# A nanobody against a pyridoxamine 5'-phosphate oxidase family protein

The starting design was a 116-residue nanobody set against helices, strands and loops of a pyridoxamine 5'-phosphate oxidase family protein from Actinomycetota. All structures and binding effects here were computed and await experimental confirmation.

Target sequence: MIWRDLQVVAPEIAQLGKERLDQAGVALLGTLRKDGAPRISPVEPYFTQGHLLFGAMSWSLKVRDLQRDPRCVLHSAVSHPDSGEGELKLYGNAEAAPDRFRDACLDAWWVGRASETASVFSLGIEEATFISWELEAGEMLVRRWSPKFGFRQTKRSYP

Starting nanobody: QVQLVESGGGLVRTGGSLRLSCAASGSISSALIFKWYRQAPGLQREWIATIKSKRNINYASSVEGRFTGSRENEETVYLYLNNLEPEDTAVYYCEVLLIPEFEFYWGQGTQVTVSS

Folding the sequences together gives this model.
Amino acid sequence: MIWRDLQVVAPEIAQLGKERLDQAGVALLGTLRKDGAPRISPVEPYFTQGHLLFGAMSWSLKVRDLQRDPRCVLHSAVSHPDSGEGELKLYGNAEAAPDRFRDACLDAWWVGRASETASVFSLGIEEATFISWELEAGEMLVRRWSPKFGFRQTKRSYP
Amino acid sequence: QVQLVESGGGLVRTGGSLRLSCAASGSISSALIFKWYRQAPGLQREWIATIKSKRNINYASSVEGRFTGSRENEETVYLYLNNLEPEDTAVYYCEVLLIPEFEFYWGQGTQVTVSS
């Protein structure tokens, strides 16, 4: 499902997650190397027309990984320790985006400076998690969505 | 290395407006993502806006509709502060993130004081 679908089925995760991504301006993408080992690379997220897009140079290793195996995870950037900011995780698949999205992103991304060599993907979401911290209470709040269990929210002691 | 200079702060009455600016300098071949933060005395630093490009600007909900970011060029951004209230009193900081290096640089801040 695309980002718009997540907004319907788990609006709290989508709202908090979008704010976190908009604040940071950058995210981390986990992909699979040819031997199945993990790769982590930075990407610039962009929300348009109900999609969460990200792009990279077509010659980059993360694009080679996704062309071979579209499975990925998108993770929000590292928070400042004293900010109380939350953490977004999106598990799913990177799908090649139509050319019209690529042209629309020319002014939105740093890769737009080399647009003829950029590949653009839309994140297909299979699972979502938003983790936040209630530092004064010593608690961690975990919001999850999956197709099997729907939206769930749990608290844990933290530390 | 990148240096950031904020300016445009000052003393203003309730209901007034200010324009803050942030200019990056140095030998810069990186793409720059600018952010505005503020910090009031005794409070945590608060995110205000992220300016990725002329067309890609995002705001904290607390200031949306009153504050407007803009991007003059690759190295200069503005923050327009409108309908200012005493609770907007803070030091306003500019931060820049360099892509693809993922290095962060901060300015020294500019004081905004809103009087009744």
């Amino acid at each position: 499902m695309i980002w718009r679908d997540l907004q319907v089925v788990a609006p709290e995760i989508a709202q908090l997650g979008k704010e976190r991504l908009d604040q940071a301006g950058v995210a981390l993408l986990g992909t699979l190397r040819k031997d199945g080992a993990p790769r982590i690379s930075p990407v610039e997220p962009y929300f348009t027309q109900g999609h969460l897009l990200f792009g990279a140079m077509s010659w980059s290793l993360k694009v080679r990984d996704l062309q071979r195996d579209p499975r990925c995870v998108l993770h929000s950037a590292v928070s400042h320790p004293d900010s109380g900011e939350g953490e977004l995780k999106l598990y799913g698949n990177a799908e090649a985006a139509p050319d019209r999205f690529r042209d629309a992103c020319l002014d939105a991304w740093w890769v737009g400076r080399a647009s003829e060599t950029a590949s653009v993907f839309s994140l297909g979401i299979e699972e979502a998690t938003f983790i936040s911290w209630e530092l004064e209470a010593g608690e961690m709040l975990v919001r999850r969505w999956s197709p099997k269990f729907g939206f769930r929210q749990t608290k844990r002691s933290y530390p | 290395q990148v240096q950031l200079v904020e300016s445009g702060g000052g003393l203003v009455r309730t209901g007034g407006s200010l324009r803050l600016s942030c200019a990056a300098s140095g030998s810069i071949s990186s793409a720059l993502i600018f952010k505005w933060y503020r910090q009031a005395p005794g409070l945590q630093r608060e995110w205000i806006a992220t300016i990725k490009s002329k067309r890609n600007i995002n705001y904290a909900s607390s200031v949306e509709g009153r504050f407007t970011g803009s991007r003059e060029n690759e190295e200069t951004v503005y923050l327009y502060l409108n309908n200012l209230e005493p609770e907007d009193t803070a030091v306003y900081y500019c931060e820049v993130l360099l892509i693809p290096e993922f290095e962060f640089y901060w300015g020294q801040g500019t004081q905004v004081t809103v009087s009744s």

Numbering is sequential along each chain, without an antibody scheme. In CDR1, Ala31 rested on target Trp110 and Lys35 on target Ala24. In CDR2, Thr50 hydrogen-bonded to the backbone of target Gln23, while Lys52 and Arg55 formed salt bridges with target Glu44 and Asp107. From CDR3, Leu97 and Phe102 lay against target Val26. Each step mutated the working design, the best nanobody up to that point.

## 1. p.Lys35His

With p.Lys35His, predicted binding deteriorated relative to the working design. Lys35 had lain against target Ala24 and hydrogen-bonded to its backbone, whereas the variant could not be placed reliably. The shorter, stiffer histidine may have been unable to reach that backbone. Lysine stayed.

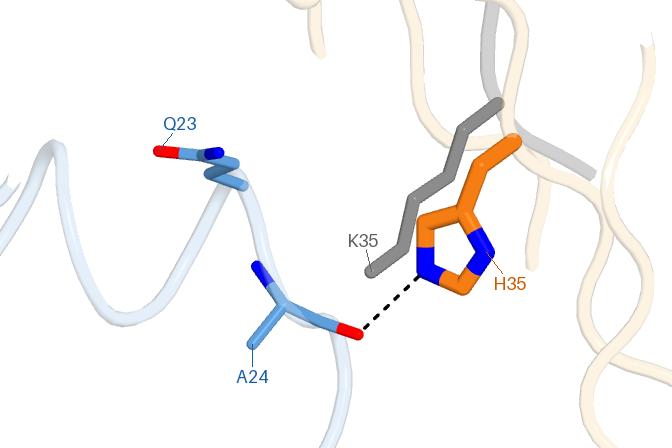
Binder p.Lys35His near target Gln23 and Ala24, with the old side chain gray, the new one orange and target residues blue. Here and below, any dashes link polar atoms that lie close in one sampled model; the text goes by what most predictions agree on, which may be fewer bonds.

## 2. p.Asn56Ile and p.Asn58His

The CDR2 pair p.Asn56Ile and p.Asn58His was judged favorable for predicted binding. Asn56 had only grazed target Tyr46 and Ala108; isoleucine settled against both, as suits a hydrocarbon side chain beside a ring and a methyl group. His58 kept the contact with target Asp22, and framework Gln44 gained a hydrogen bond to the backbone of target Asp82. Neither mutation could be credited alone, and both entered the working design.

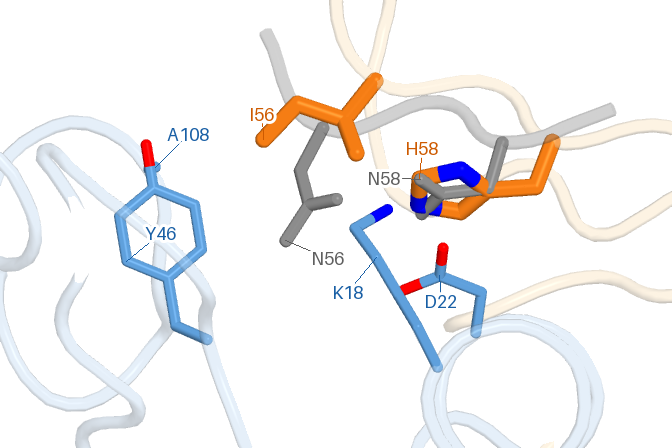
Binder p.Asn56Ile and p.Asn58His with target Lys18, Asp22, Tyr46 and Ala108.

## 3. p.Phe102Arg

The p.Phe102Arg variant was expected to bind far more weakly than the working design. The CDR3 phenylalanine had covered target Val26, Pro42 and Val43, and with arginine no dependable binding mode emerged. This nonpolar patch probably offered a charged group little compensation for losing its water. Phe102 was retained.

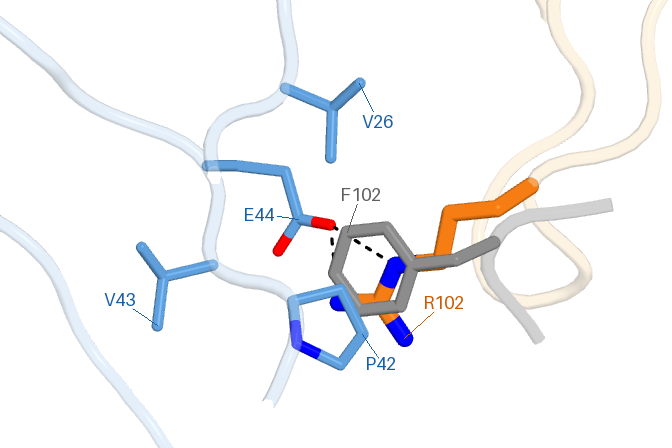
Binder p.Phe102Arg with target Val26, Pro42, Val43 and Glu44.

## 4. p.Phe104Tyr

When p.Phe104Tyr was introduced, computed affinity held roughly steady. Phe104 in CDR3 had made no lasting contact, and tyrosine merely brushed target Val26. An extra hydroxyl at the margin apparently mattered little, and the mutation was not adopted.

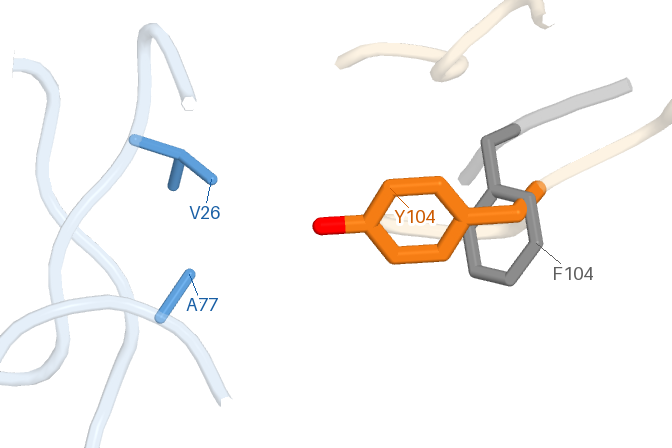
Binder p.Phe104Tyr near target Val26 and Ala77.

## 5. p.Lys35Ile and p.His58Asn

Together, p.Lys35Ile and p.His58Asn amounted to a downgrade in modelled binding. Isoleucine, which has no side-chain donor, gave up the hydrogen bond to the backbone of target Ala24 and only skimmed that residue and Gln23. The restored Asn58 still met target Asp22, now joined by framework Trp47. The lost bond was a plausible cause, consistent with step 1, but the reversion may have contributed. Both were discarded.

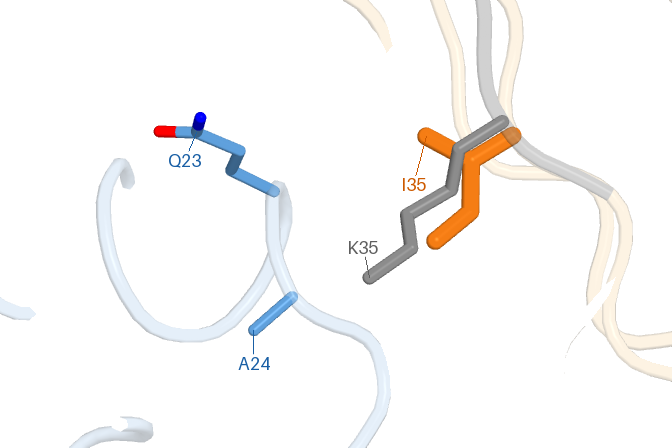
Binder p.Lys35Ile beside target Gln23 and Ala24.

## 6. p.Phe102Glu

For p.Phe102Glu, predicted binding declined. The ring's contacts with target Val26, Pro42 and Val43 gave way to an uncertain placement of the nanobody. Both signs of charge had now fared poorly here, suggesting that the patch needed a nonpolar partner. Phenylalanine remained.

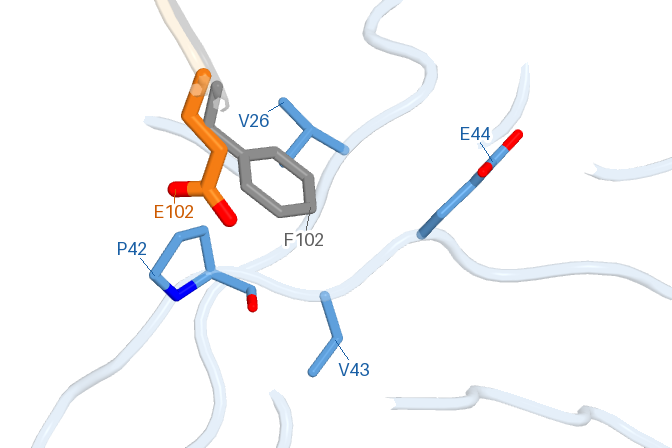
Binder p.Phe102Glu, laid onto the earlier design's pose, with target Val26, Pro42, Val43 and Glu44.

## 7. p.Ser29Phe and p.Leu97Phe

The combination of p.Ser29Phe and p.Leu97Phe was assessed as unfavorable for computed binding. Ser29 in CDR1 had made a backbone hydrogen bond to target Arg113; phenylalanine there found no stable partner. Phe97 touched target Val26 as leucine had, but binder Phe102 lost its hold on that valine, perhaps crowded by the new ring. New contacts between binder Lys52 and target Gly25 evidently did not compensate. The mutations' separate effects were unresolved, and neither was kept.

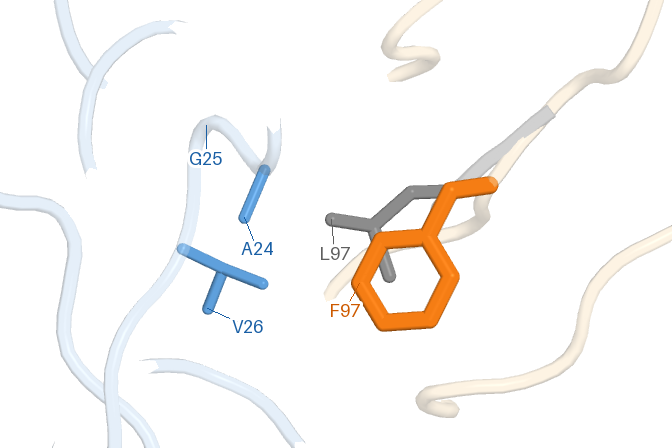
Binder p.Leu97Phe with target Ala24, Gly25 and Val26.

## 8. p.His58Lys

Weaker binding was expected of p.His58Lys than of the working design. Lysine preserved the contact with target Asp22 but brought a positive charge close to target Lys18, and binder Gln44 lost its hydrogen bond to target Asp82. Repulsion probably outweighed any attraction to Asp22, a problem that a largely neutral histidine would avoid. His58 stayed.

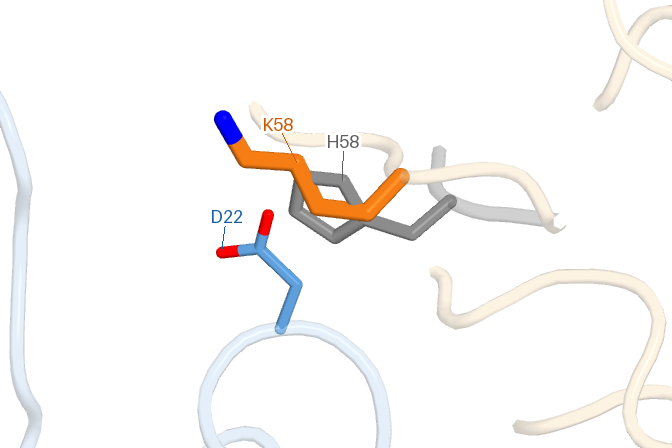
Binder p.His58Lys beside target Asp22.

## 9. p.Lys52Asn

On introducing p.Lys52Asn, predicted affinity rose sharply. Lys52 had formed a salt bridge with target Glu44 and a hydrogen bond to the backbone of target Pro45. Asparagine bonded instead to the backbone of target Ala108, and the nanobody shifted. Target Glu44 acquired new partners, with binder Ile33 lying against it and binder Ser53 hydrogen-bonding through both backbone and side chain.

The move also cost the salt bridge from binder Arg55 to target Asp107 and the contacts of binder Gln44 with target Asp82. The shorter side chain seemingly allowed a snugger fit worth more than the exposed ion pairs. Asn52 joined the working design.

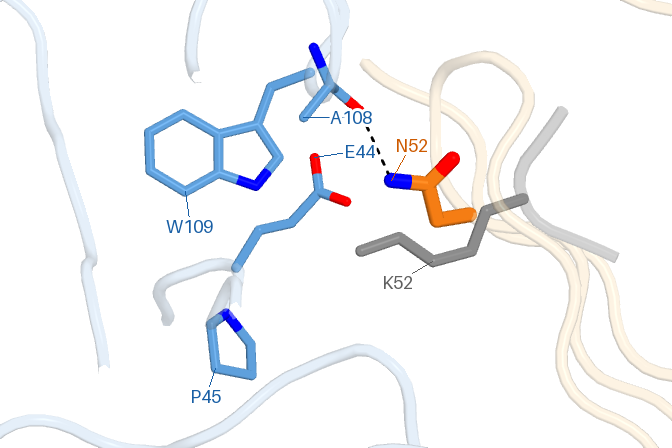
Binder p.Lys52Asn with target Glu44, Pro45, Ala108 and Trp109.

## 10. p.Ala31Pro

The p.Ala31Pro mutation proved neutral for modelled binding. Proline rested on target Trp110 as alanine had, so either compact, nonpolar residue appeared to suit the indole. Added contacts, from binder Arg45 to target His80 and binder Ile99 to target Glu44, brought no clear benefit. Ala31 was retained.

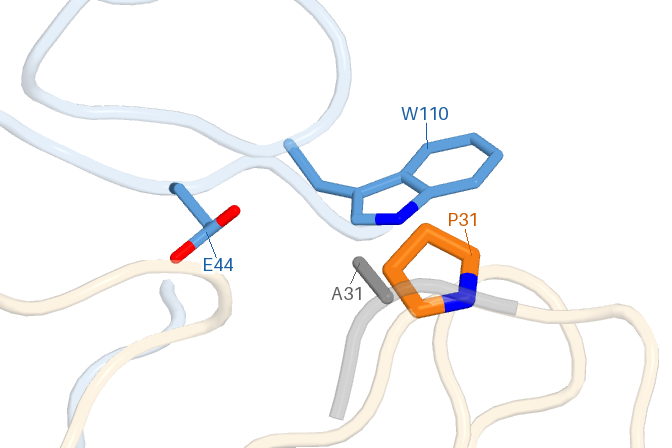
Binder p.Ala31Pro with target Glu44 and Trp110.

## 11. p.Ser30Leu

With p.Ser30Leu, computed binding deteriorated severely. Ser30 in CDR1 had scarcely reached target Trp110; leucine pressed against target Arg113, and the nanobody moved. Binder Ala31 and Ser53 lost their contacts with target Trp110, and binder Asn52 its bond to target Ala108, although binder Lys54 found target Tyr46 and Ala104. The added bulk probably levered the loops out of their seating. Serine stayed.

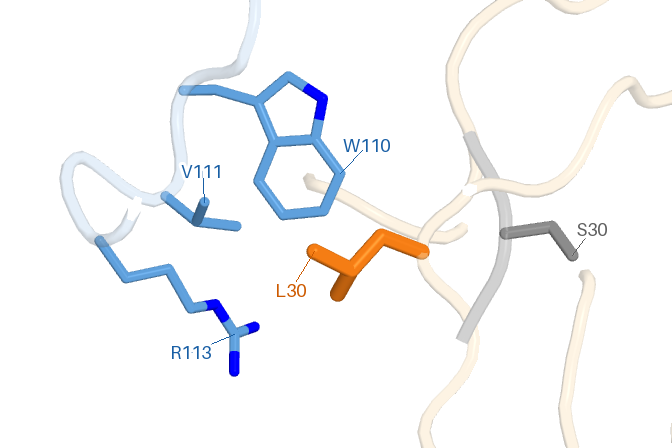
Binder p.Ser30Leu with target Trp110, Val111 and Arg113.

## 12. p.Lys54Arg

The verdict on p.Lys54Arg was neutral for predicted binding. Arginine lay along target Asp107, Ala108 and Trp109 as lysine had, but lacked its hydrogen bond to the backbone of target Leu106 and approached the like-charged target Arg113. Framework Glu74 left target Trp110 to pair with that arginine, and binder Arg55 regained its salt bridge to target Asp107. Gains and losses apparently cancelled, and Lys54 remained.

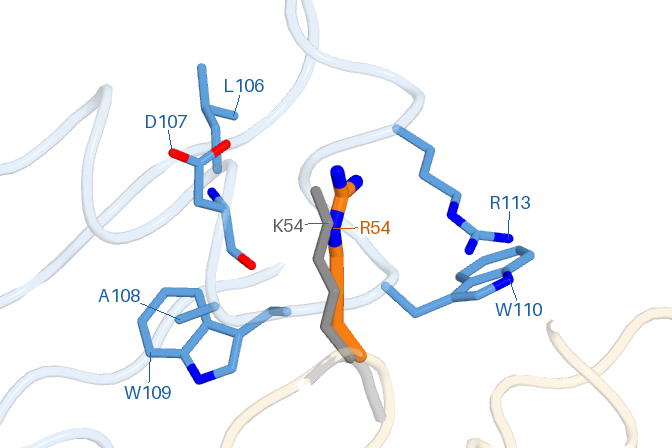
Binder p.Lys54Arg with target Leu106, Asp107, Ala108, Trp109, Trp110 and Arg113.

## 13. p.Ser30Ile and p.Phe102Glu

The variant carrying p.Ser30Ile and p.Phe102Glu was expected to bind much more weakly. Ser30 had sat at the edge of target Trp110, and Phe102 now covered target Val26, Leu28 and Pro42; without them the complex was poorly defined. Bulk at 30 and charge at 102 had each been unfavorable before, so both may have contributed. Neither was carried forward.

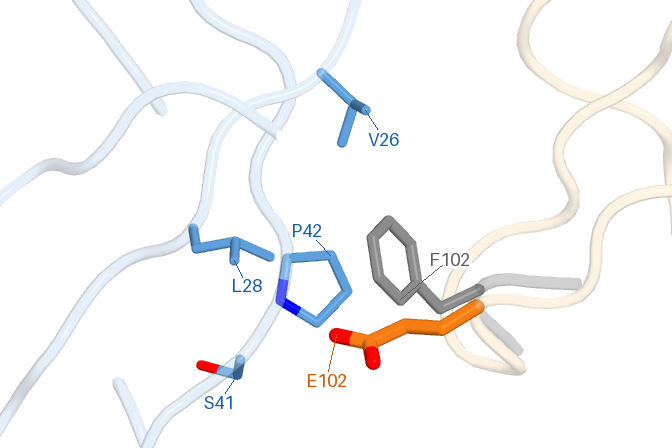
Binder p.Phe102Glu with target Val26, Leu28, Ser41 and Pro42.

## 14. p.Thr50His and p.Phe102Met

When p.Thr50His and p.Phe102Met went in together, modelled affinity fell steeply. Thr50 had nestled against target Gln23 and bonded to its backbone, while Phe102 had covered target Val26, Leu28 and Pro42. No trustworthy arrangement emerged for the variant. Histidine may have been too large, or flexible methionine a poor substitute for a flat ring, but the pairing left this open. Both were dropped.

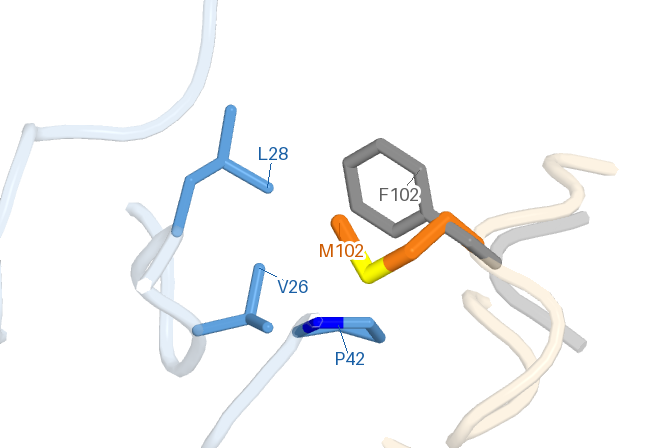
Binder p.Phe102Met, laid onto the earlier design's pose, with target Val26, Leu28 and Pro42.

## 15. p.Ser53Leu and p.Pro100Tyr

The pair p.Ser53Leu and p.Pro100Tyr was a major downgrade in predicted binding. Ser53 had linked target Glu44 and the backbone of target Trp110 through hydrogen bonds, whereas Pro100 in CDR3 had only skirted target Pro42. The variant's position on the target was unresolved. Replacing a well-connected hydroxyl with a bulky hydrocarbon seemed the likelier cause, though tyrosine could not be excluded. The working design stood.

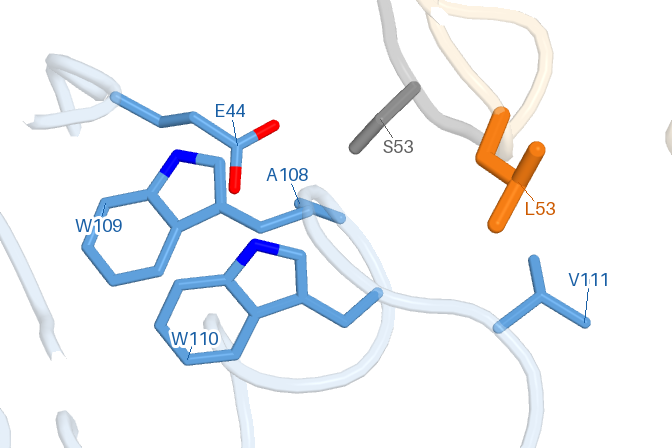
Binder p.Ser53Leu with target Glu44, Ala108, Trp109, Trp110 and Val111.

## 16. p.Lys54Ala

For p.Lys54Ala, computed binding worsened greatly. Alanine still touched target Ala108 and Trp109, but lost the contact with Asp107 and the bond to the Leu106 backbone. The nanobody shifted, separating binder Ile56 from target Ala108 and binder Glu74 from target Trp110. Since arginine had been tolerated without that bond, a long, positively charged side chain probably mattered more than the bond itself. Lysine was kept.

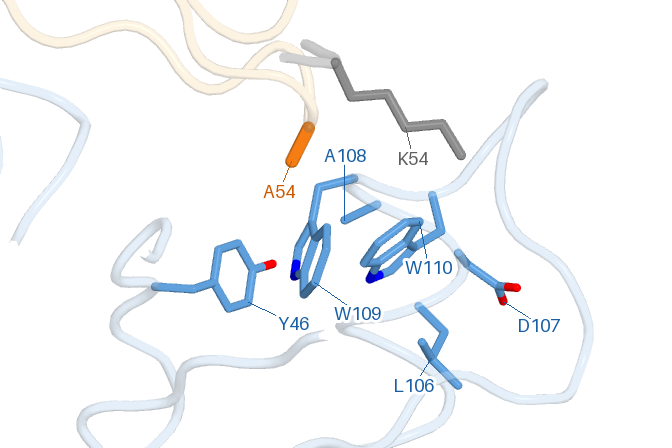
Binder p.Lys54Ala with target Tyr46, Leu106, Asp107, Ala108, Trp109 and Trp110.

## 17. p.Pro100Glu

The p.Pro100Glu mutation was judged favorable for predicted binding. Glutamate, like proline, made only glancing contact with target Pro42, so its own contacts did not explain the gain. Elsewhere, binder Ile33 reached target Val26 and binder Ile99 reached target Glu44. Removing proline's backbone constraint may have let CDR3 settle differently. Glu100 was adopted.

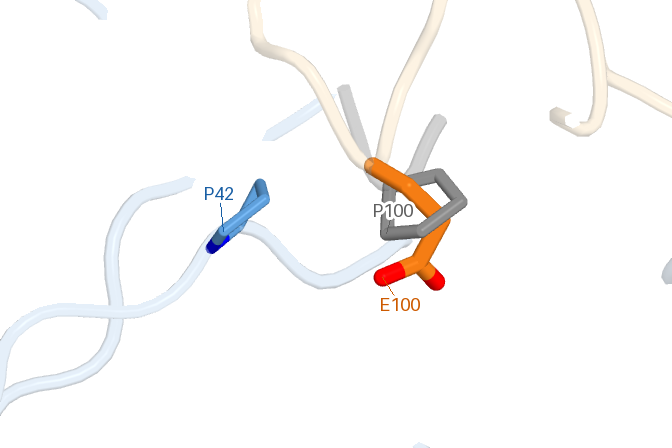
Binder p.Pro100Glu near target Pro42.

## The resulting design and what the target favored

The best design carried p.Lys52Asn, p.Asn56Ile, p.Asn58His and p.Pro100Glu. It was predicted to bind far better than the starting nanobody, with a confidently modelled interface.

Final nanobody: QVQLVESGGGLVRTGGSLRLSCAASGSISSALIFKWYRQAPGLQREWIATINSKRIIHYASSVEGRFTGSRENEETVYLYLNNLEPEDTAVYYCEVLLIEEFEFYWGQGTQVTVSS

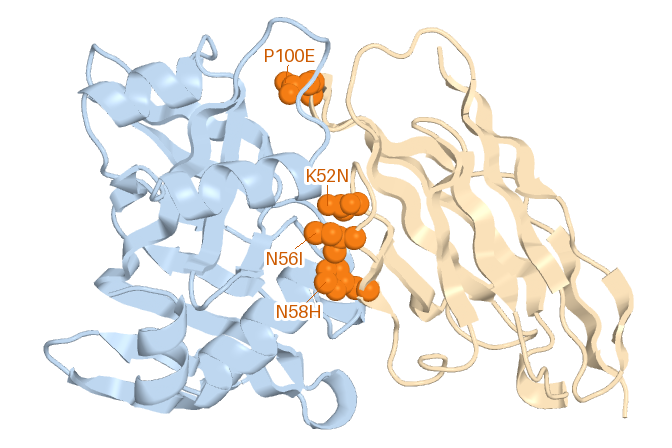
The whole final complex, target pale blue and binder pale orange, with side chains that differ from the start as orange spheres.

The predictions favored nonpolar cover for target Val26, Leu28 and Pro42, centered on binder Phe102 and flanked by Ile33, Leu97 and Ile99. Along target residues 106 to 110, they favored a closely fitted CDR2: a short amide at binder position 52, a small hydroxyl at 53 that also engaged target Glu44, a long basic side chain at 54 and, as part of a pair, isoleucine at 56. Target Trp110 accepted alanine or proline at binder position 31. Target Asp22, Gln23 and Ala24 were best served by binder His58, Thr50 and Lys35, though the evidence for threonine came from a double mutation. At the fringe, binder position 100 did better with glutamate than with proline.

The predictions disfavored charge at binder position 102, bulk at 30, truncation at 54, replacement of Lys35 with histidine, and lysine at 58 near target Lys18. They also argued against preserving a salt bridge for its own sake, since the largest computed gain came from giving up the one at position 52.